# Designing a minibinder for a phage tail assembly protein

The target is a phage tail assembly protein from Rhodospirillales, or possibly one domain of it.

Target sequence: MDQTVRLRQAVQAHGKEIETLVLREPTGEDITVCGYPMKFGDGEAQPEAKAISKYIARLADVPPSTVKQLSTADYNECLMVIMGFFMPPESLQQNQTMGSA

Its site centres on a helical stretch, flanked by strands and loops, which an 88-residue minibinder covers with its own strands.

Starting binder: ERDELSRIRFRADDATPEELFEAAREFVERLEAEGEEIEELLFAQAFKLDGRPNLFAAFRLRDGDRLNVSLFELEDGTVEASARRMPR

In silico complex, binder last:
Amino acid sequence: MDQTVRLRQAVQAHGKEIETLVLREPTGEDITVCGYPMKFGDGEAQPEAKAISKYIARLADVPPSTVKQLSTADYNECLMVIMGFFMPPESLQQNQTMGSA
Amino acid sequence: ERDELSRIRFRADDATPEELFEAAREFVERLEAEGEEIEELLFAQAFKLDGRPNLFAAFRLRDGDRLNVSLFELEDGTVEASARRMPR
């Protein structure tokens, strides 16, 4: 399901000013291109800024220069969206892995 | 109009993980006082994003939706807390 982020600070994309980003759900191809948005280690998942920035550009269809314009608040809103695409299924996947079903 | 229910700011210069977790707890308590029905903490971790203090947490809500919470340090050293509801 696409996720719309309303920007607090407008940015330039494709020659015009935009006030929203629409992030589509990632596919396997996006993972191949961007890598996973977080690094795993010691039972932890830590977001990676380089990967997050690639996902923003690719999922919202904006150039990397647009991502560099995002305010910290707007960037972290996008981070919450991207992490939401990847993180909550881990709990359900653990249950599936542990469960007799 | 404004998404004020999902955002607050805390003053902390160069926040430590302990300060981030305490601020996250206060933010979540405010969300619950304002009506969010949080059933379960799914994940929470403090980390550095490009060298800046950050915390990400995810919760399951009573209605099955998820609530993602981010705490991040602005350039002036203050920490902002924000939340976003995600469909299940």

Target residues are always labelled as such; all others are the binder's. None of these binders has been made or tested, so every structure and binding effect is a prediction. Each design is built from and compared with the current lead, initially the starting binder.

## Design 1

Q: Q45 hydrogen-bonds to target E44, and N54 to target N76. What do Q45E and N54R do?

A: The pair is predicted to weaken binding greatly and is dropped. R54 keeps the bond to target N76, but E45 leaves target E44 for target A45, perhaps because the two glutamates repel.

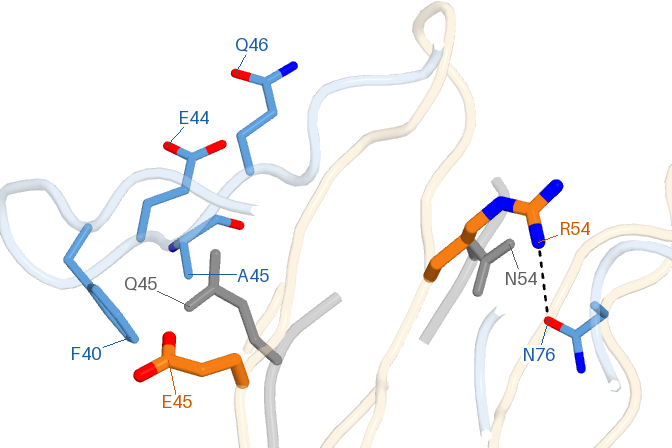
Q45E and N54R near target E44, A45 and N76, with old side chains gray, new ones orange and target residues blue. These views use one predicted model apiece and draw its polar contacts as dashes; a bond that most other predictions lack is treated as absent in the text.

## Design 2

Q: N54 bonds to target N76, and S82 grazes target E77 and M80. R84 forms a salt bridge with target E77, hydrogen-bonds to target Q3 and T4, and contacts target M80 and V81. How do N54S, S82V and R84T fare?

A: This is a far poorer predicted binder, with no reliable placement on the target. Threonine is probably too short to replace arginine's network, though the other mutations may contribute.

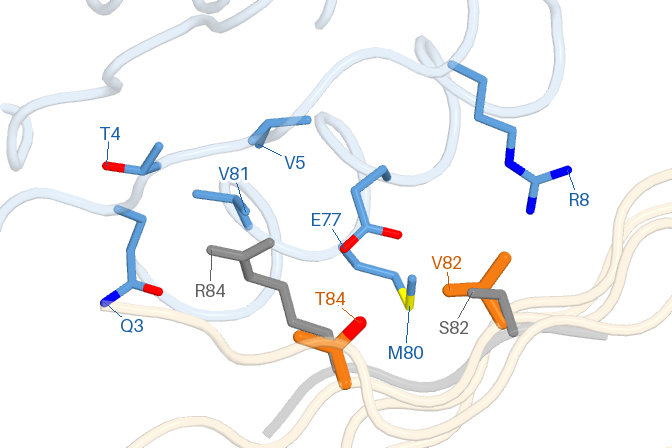
R84T and S82V, overlaid on the earlier pose, near target Q3, T4, E77 and M80.

## Design 3

Q: R66 brushes target G84 and P89, while F72 rests against target T72, A73 and N76. What follows from R66Y and F72M?

A: A much weaker binder is expected. Its position is uncertain, so contacts cannot explain the result, but methionine may be a poor substitute for a flat ring against the helix.

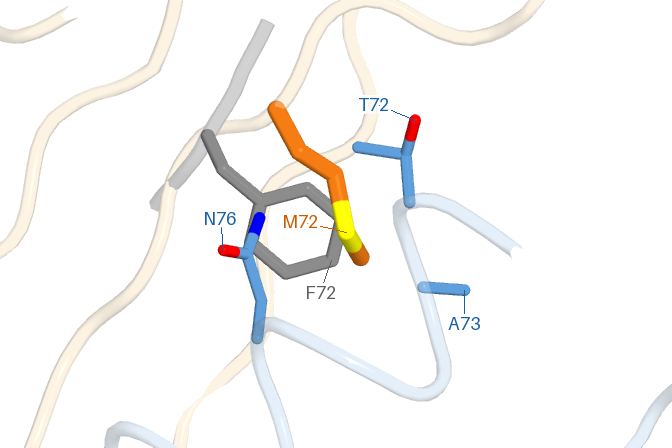
F72M beside target T72, A73 and N76.

## Design 4

Q: L42 has no lasting contact, and F72 covers target T72, A73 and N76. What about L42Y with F72L?

A: The mutations are predicted to weaken binding. Y42 bonds to the backbone of target M87 and meets target P89 and L92, but L72 misses target A73, and L74 loses target T72. The losses along the helix may outweigh the gains on the loop.

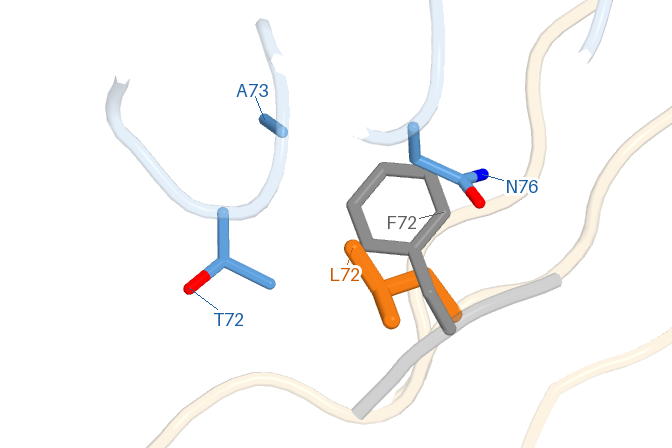
F72L with target T72, A73 and N76.

## Design 5

Q: F47 lies against target P47, L49 against target A49, Y75 and L79, and F72 against target T72, A73 and N76. What happens with F47V, L49H and F72T?

A: The design is expected to be a much weaker binder and finds no dependable pose. Making these hydrophobic side chains smaller or more polar probably removes too much buried surface.

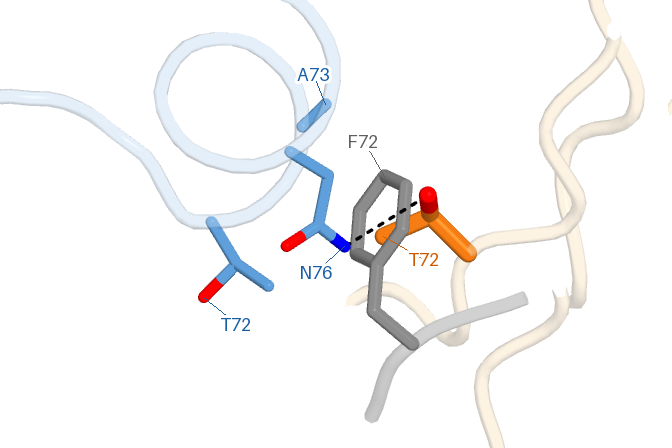
Binder mutation F72T near target T72, A73 and N76.

## Design 6

Q: F56 sits against target M80 and M83. What does F56W do alone?

A: It gives a poorer predicted binder. W56 keeps target M83 but loses target M80, suggesting that the larger indole fits less well between these methionines.

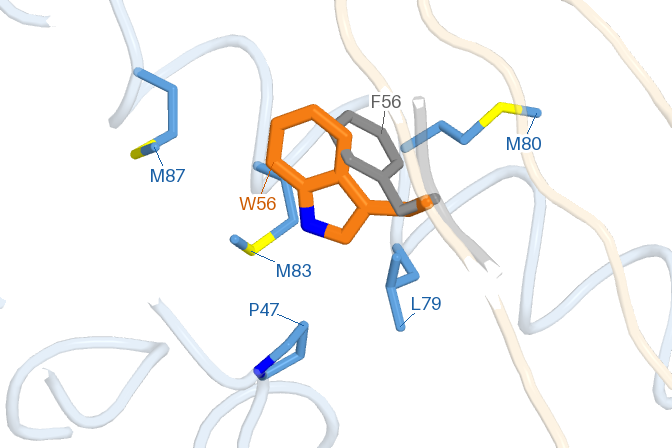
F56W among target L79, M80, M83 and M87.

## Design 7

Q: L49 contacts target A49, Y75 and L79, R52 skims target T72, and N54 bonds to target N76. How do L49R, R52K and N54H compare?

A: Binding is predicted to weaken sharply, and the bound arrangement is unresolved. Placing a charged arginine in leucine's hydrophobic patch is a plausible cause, although it is not tried alone.

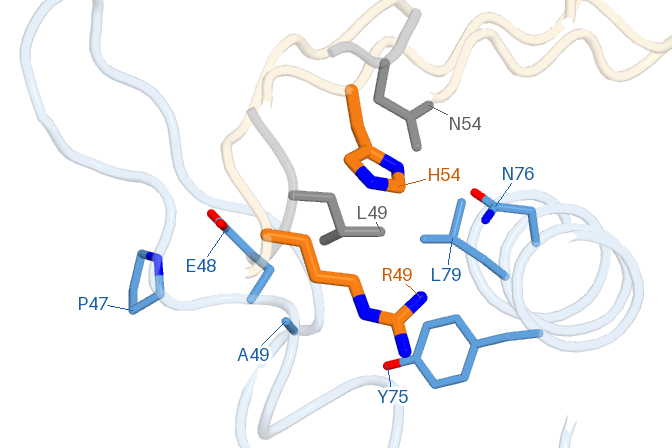
L49R and N54H near target A49, Y75, N76 and L79.

## Design 8

Q: E1 only brushes target R6, as S82 does target E77 and M80. What comes of E1S and S82N?

A: This design is expected to be a stronger binder and becomes the current lead. N82 hydrogen-bonds to target E77, while S1 makes no stable contact. A slightly longer polar side chain at 82 may reach the helix more easily, but the two mutations cannot be separated.

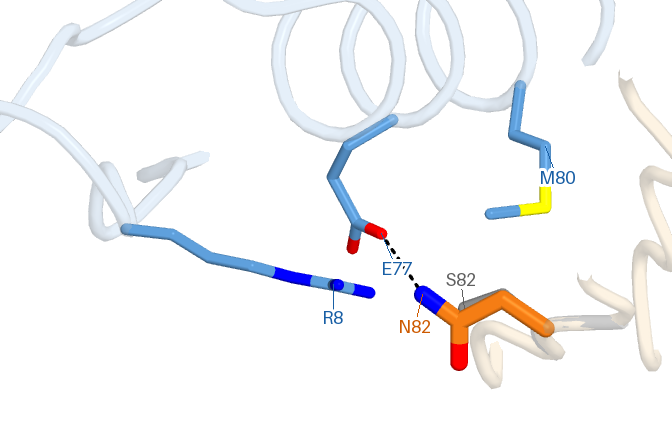
S82N beside target R8, E77 and M80.

## Design 9

Q: In the current lead, F43 grazes target A45, Q45 leans on target Q46, and A58 hardly reaches target M87. What do F43M, Q45T and A58S do?

A: Together they are predicted to strengthen binding, and all are carried forward. M43 and S58 both contact target M87. T45 hydrogen-bonds to target Q46 and the backbone of target A45. Flexible methionine and strand-favoring threonine may fit this edge more closely, though no mutation earns sole credit.

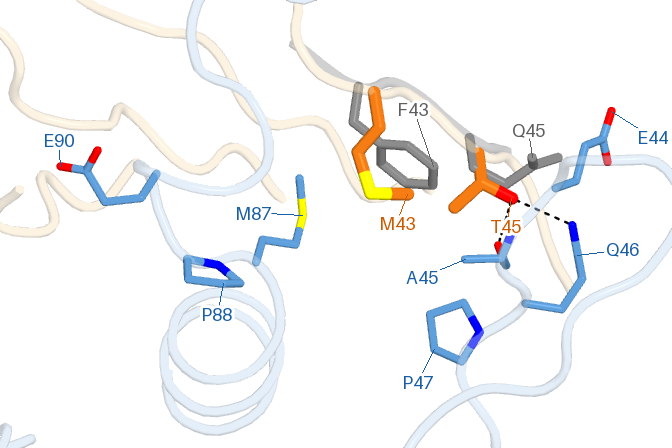
Q45T and F43M near target A45, Q46 and M87.

## Design 10

Q: R66 now hydrogen-bonds to the backbone of target M87. What is the effect of R66L?

A: The result is a better predicted binder, which takes over as the current lead. L66 nestles against target G84 and M87, while M43 gains target A45 and M86 gains target F85. A medium-sized aliphatic side chain seems to suit this nonpolar patch, where the target's glycine leaves room.

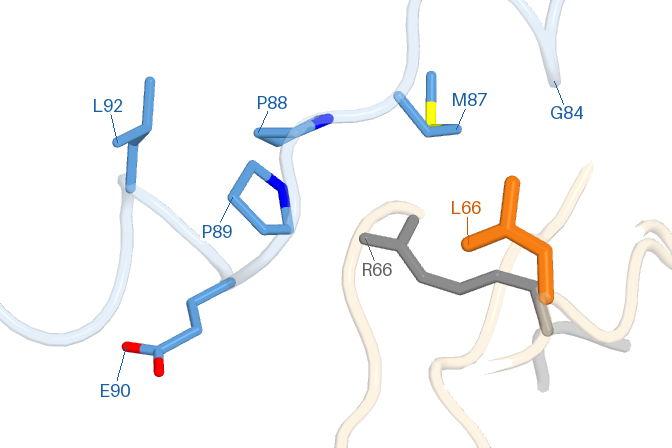
R66L beside target G84, M87 and P88.

## Design 11

Q: E40 bonds to the backbone of target S91, and L74 touches target T72. How do E40W and L74H fare?

A: Predicted binding is about the same, so the current lead stays. Neither new side chain holds a contact, but R60 bonds to target P88 and Q93, and R88 pairs with target E25. These gains may offset the losses.

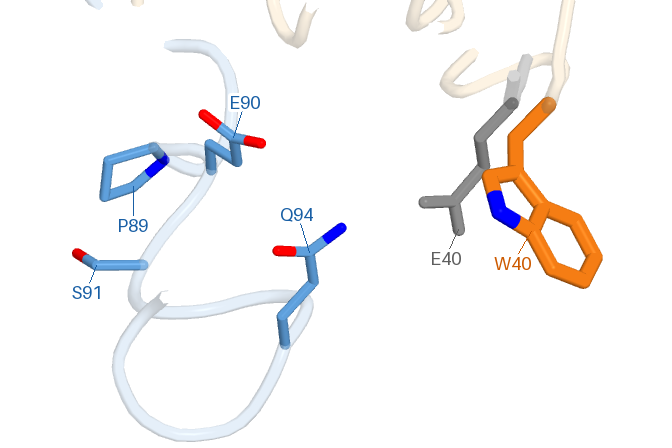
E40W near target P89, E90, S91 and Q94.

## Design 12

Q: N82 now only skims target R8 and M80. What does N82D do?

A: Little change in binding is expected, and N82 is retained. D82 meets target M80 and S70 bonds to target N76, perhaps balancing the repulsion between D82 and nearby target E77.

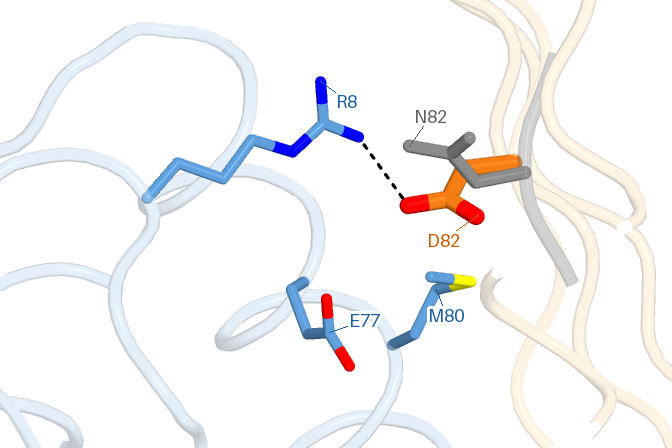
N82D with target R8, E77 and M80.

## Design 13

Q: E40 bonds to target S91, and L42 lies along target M87, E90 and S91. What follows from E40Y and L42E?

A: Predicted binding is essentially unchanged, and neither mutation is kept. Y40 has no settled partner, E42 meets target P88, and R60 and R88 bond to the target loop's backbone. The loop appears to accept alternative contacts.

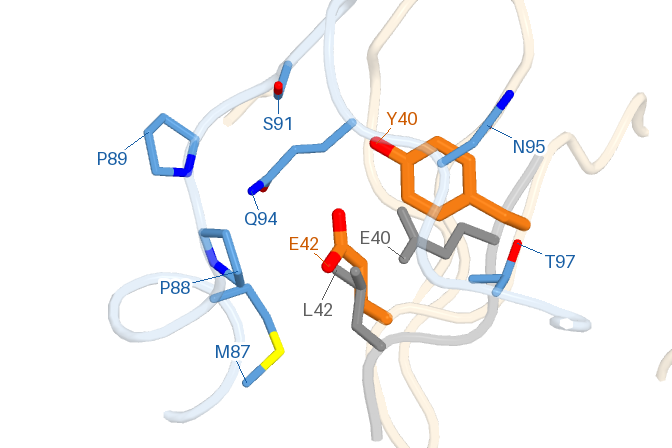
L42E and E40Y near target M87, P88 and S91.

## Design 14

Q: L41 grazes target S91, while F56 now contacts target L79, M80, M83 and M87. What happens with L41F and F56M?

A: They make a far poorer predicted binder. F41 has no persistent contact, and M56 keeps only target M83. Together with F56W, this suggests that the cluster favors phenylalanine's shape over hydrophobicity alone.

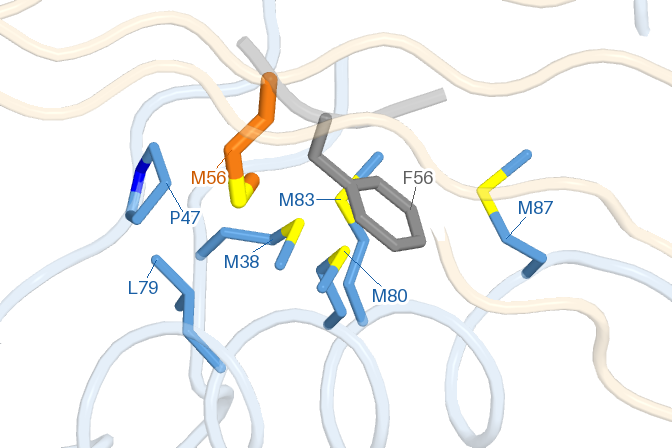
F56M among target L79, M80, M83 and M87.

## Design 15

Q: E40, T45 and N68 bond to the backbone at target S91, A45 and M80, respectively. What about E40R, T45Q and N68P?

A: The combination is predicted to weaken binding greatly. Those bonds vanish, although Q45 touches target E44 and Q46, and P68 stays against target M80. Proline lacks a backbone amide hydrogen and may also distort the binder's strand.

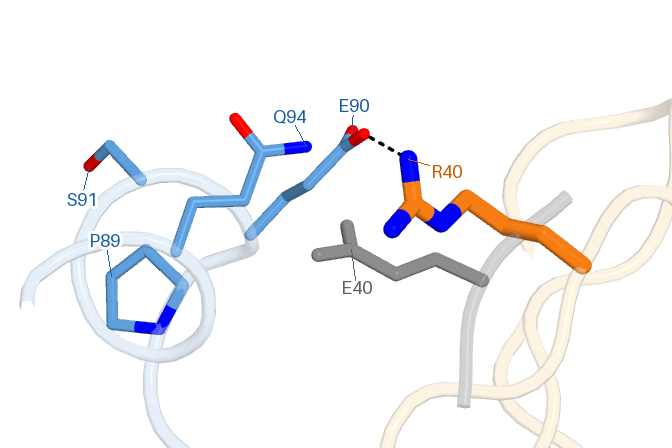
E40R beside target S91 and Q94.

## Design 16

Q: R9 sits near the like-charged target R8, S58 touches target M87, and F72 covers target T72, A73 and N76. How do R9H, S58F and F72Y compare?

A: A much weaker binder is expected. H9 has no regular contact, and Y72 loses target T72. F58 reaches target M83, G84 and M87, but F56 loses target L79 and M80, possibly crowded aside by the new ring.

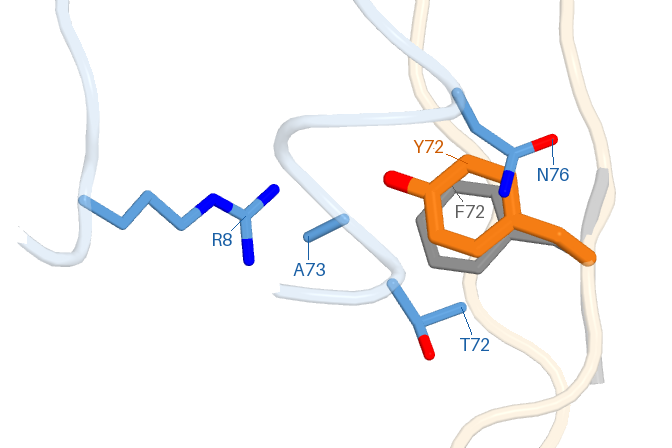
F72Y near target T72, A73 and N76.

## Design 17

Q: R52 and E73 brush target T72, and L66 rests on target G84 and M87. What do R52Q, L66A and E73N do?

A: They are predicted to weaken binding severely. None of the new residues holds a contact, the binder shifts, and L49 loses target A49. Alanine is probably too short to fill leucine's place, though the other mutations may matter.

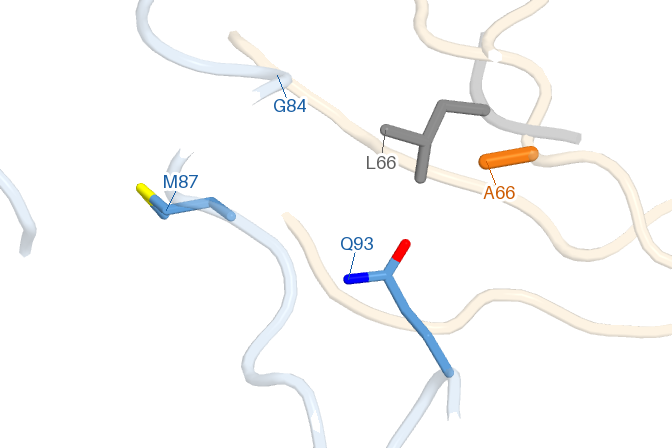
L66A beside target G84 and M87.

## Design 18

Q: E40 bonds to target S91, M43 contacts target A45, M83 and M87, and N82 skims target R8 and M80. What comes of E40R, M43S and N82D?

A: This is a poorer predicted binder. R40 bonds to target Q93 and D82 sits near target E77, while S43 scarcely reaches target A45. Since N82D alone changes little, lost methionine packing is a likely cause, though E40R is not ruled out.

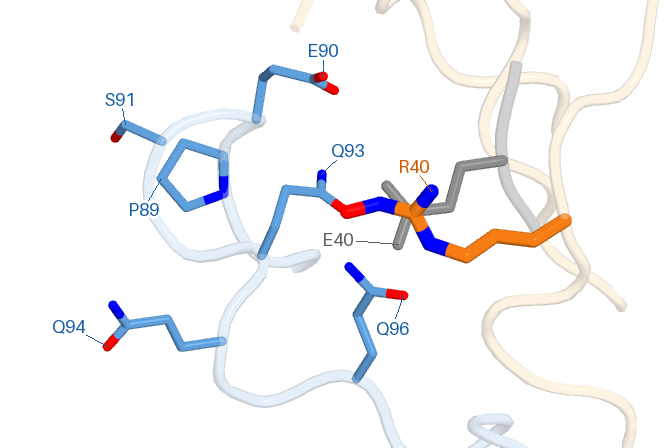
E40R near target S91, Q93 and Q94.

## What the target wants

Design 10 is the best overall. It carries E1S, F43M, Q45T, A58S, R66L and S82N, and is expected to be a far stronger binder than the start.

Final binder: SRDELSRIRFRADDATPEELFEAAREFVERLEAEGEEIEELLMATAFKLDGRPNLFASFRLRDGDLLNVSLFELEDGTVEANARRMPR

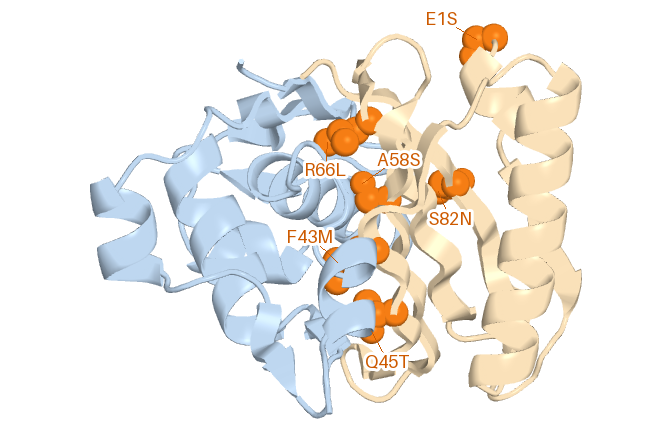
The final complex, with the target pale blue, the binder pale orange and side chains that differ from the start as orange spheres.

The predictions favor a closely fitted hydrophobic face. The clearest evidence supports phenylalanine at 56, against target M80 and M83, and leucine at 66, against target G84 and M87. Combined mutations also point to keeping M43, F47, L49 and F72.

Around that face, they favor polar side chains with specific partners: T45 and N68 with the target's backbone, N54 with target N76, and R84 with target E77. Positions 40, 42 and 74 appear more tolerant, and 82 accepts asparagine or aspartate. The predictions disfavor shrinking the hydrophobic anchors, adding bulk at or beside 56, placing charge at 49, and putting proline in the strand at 68.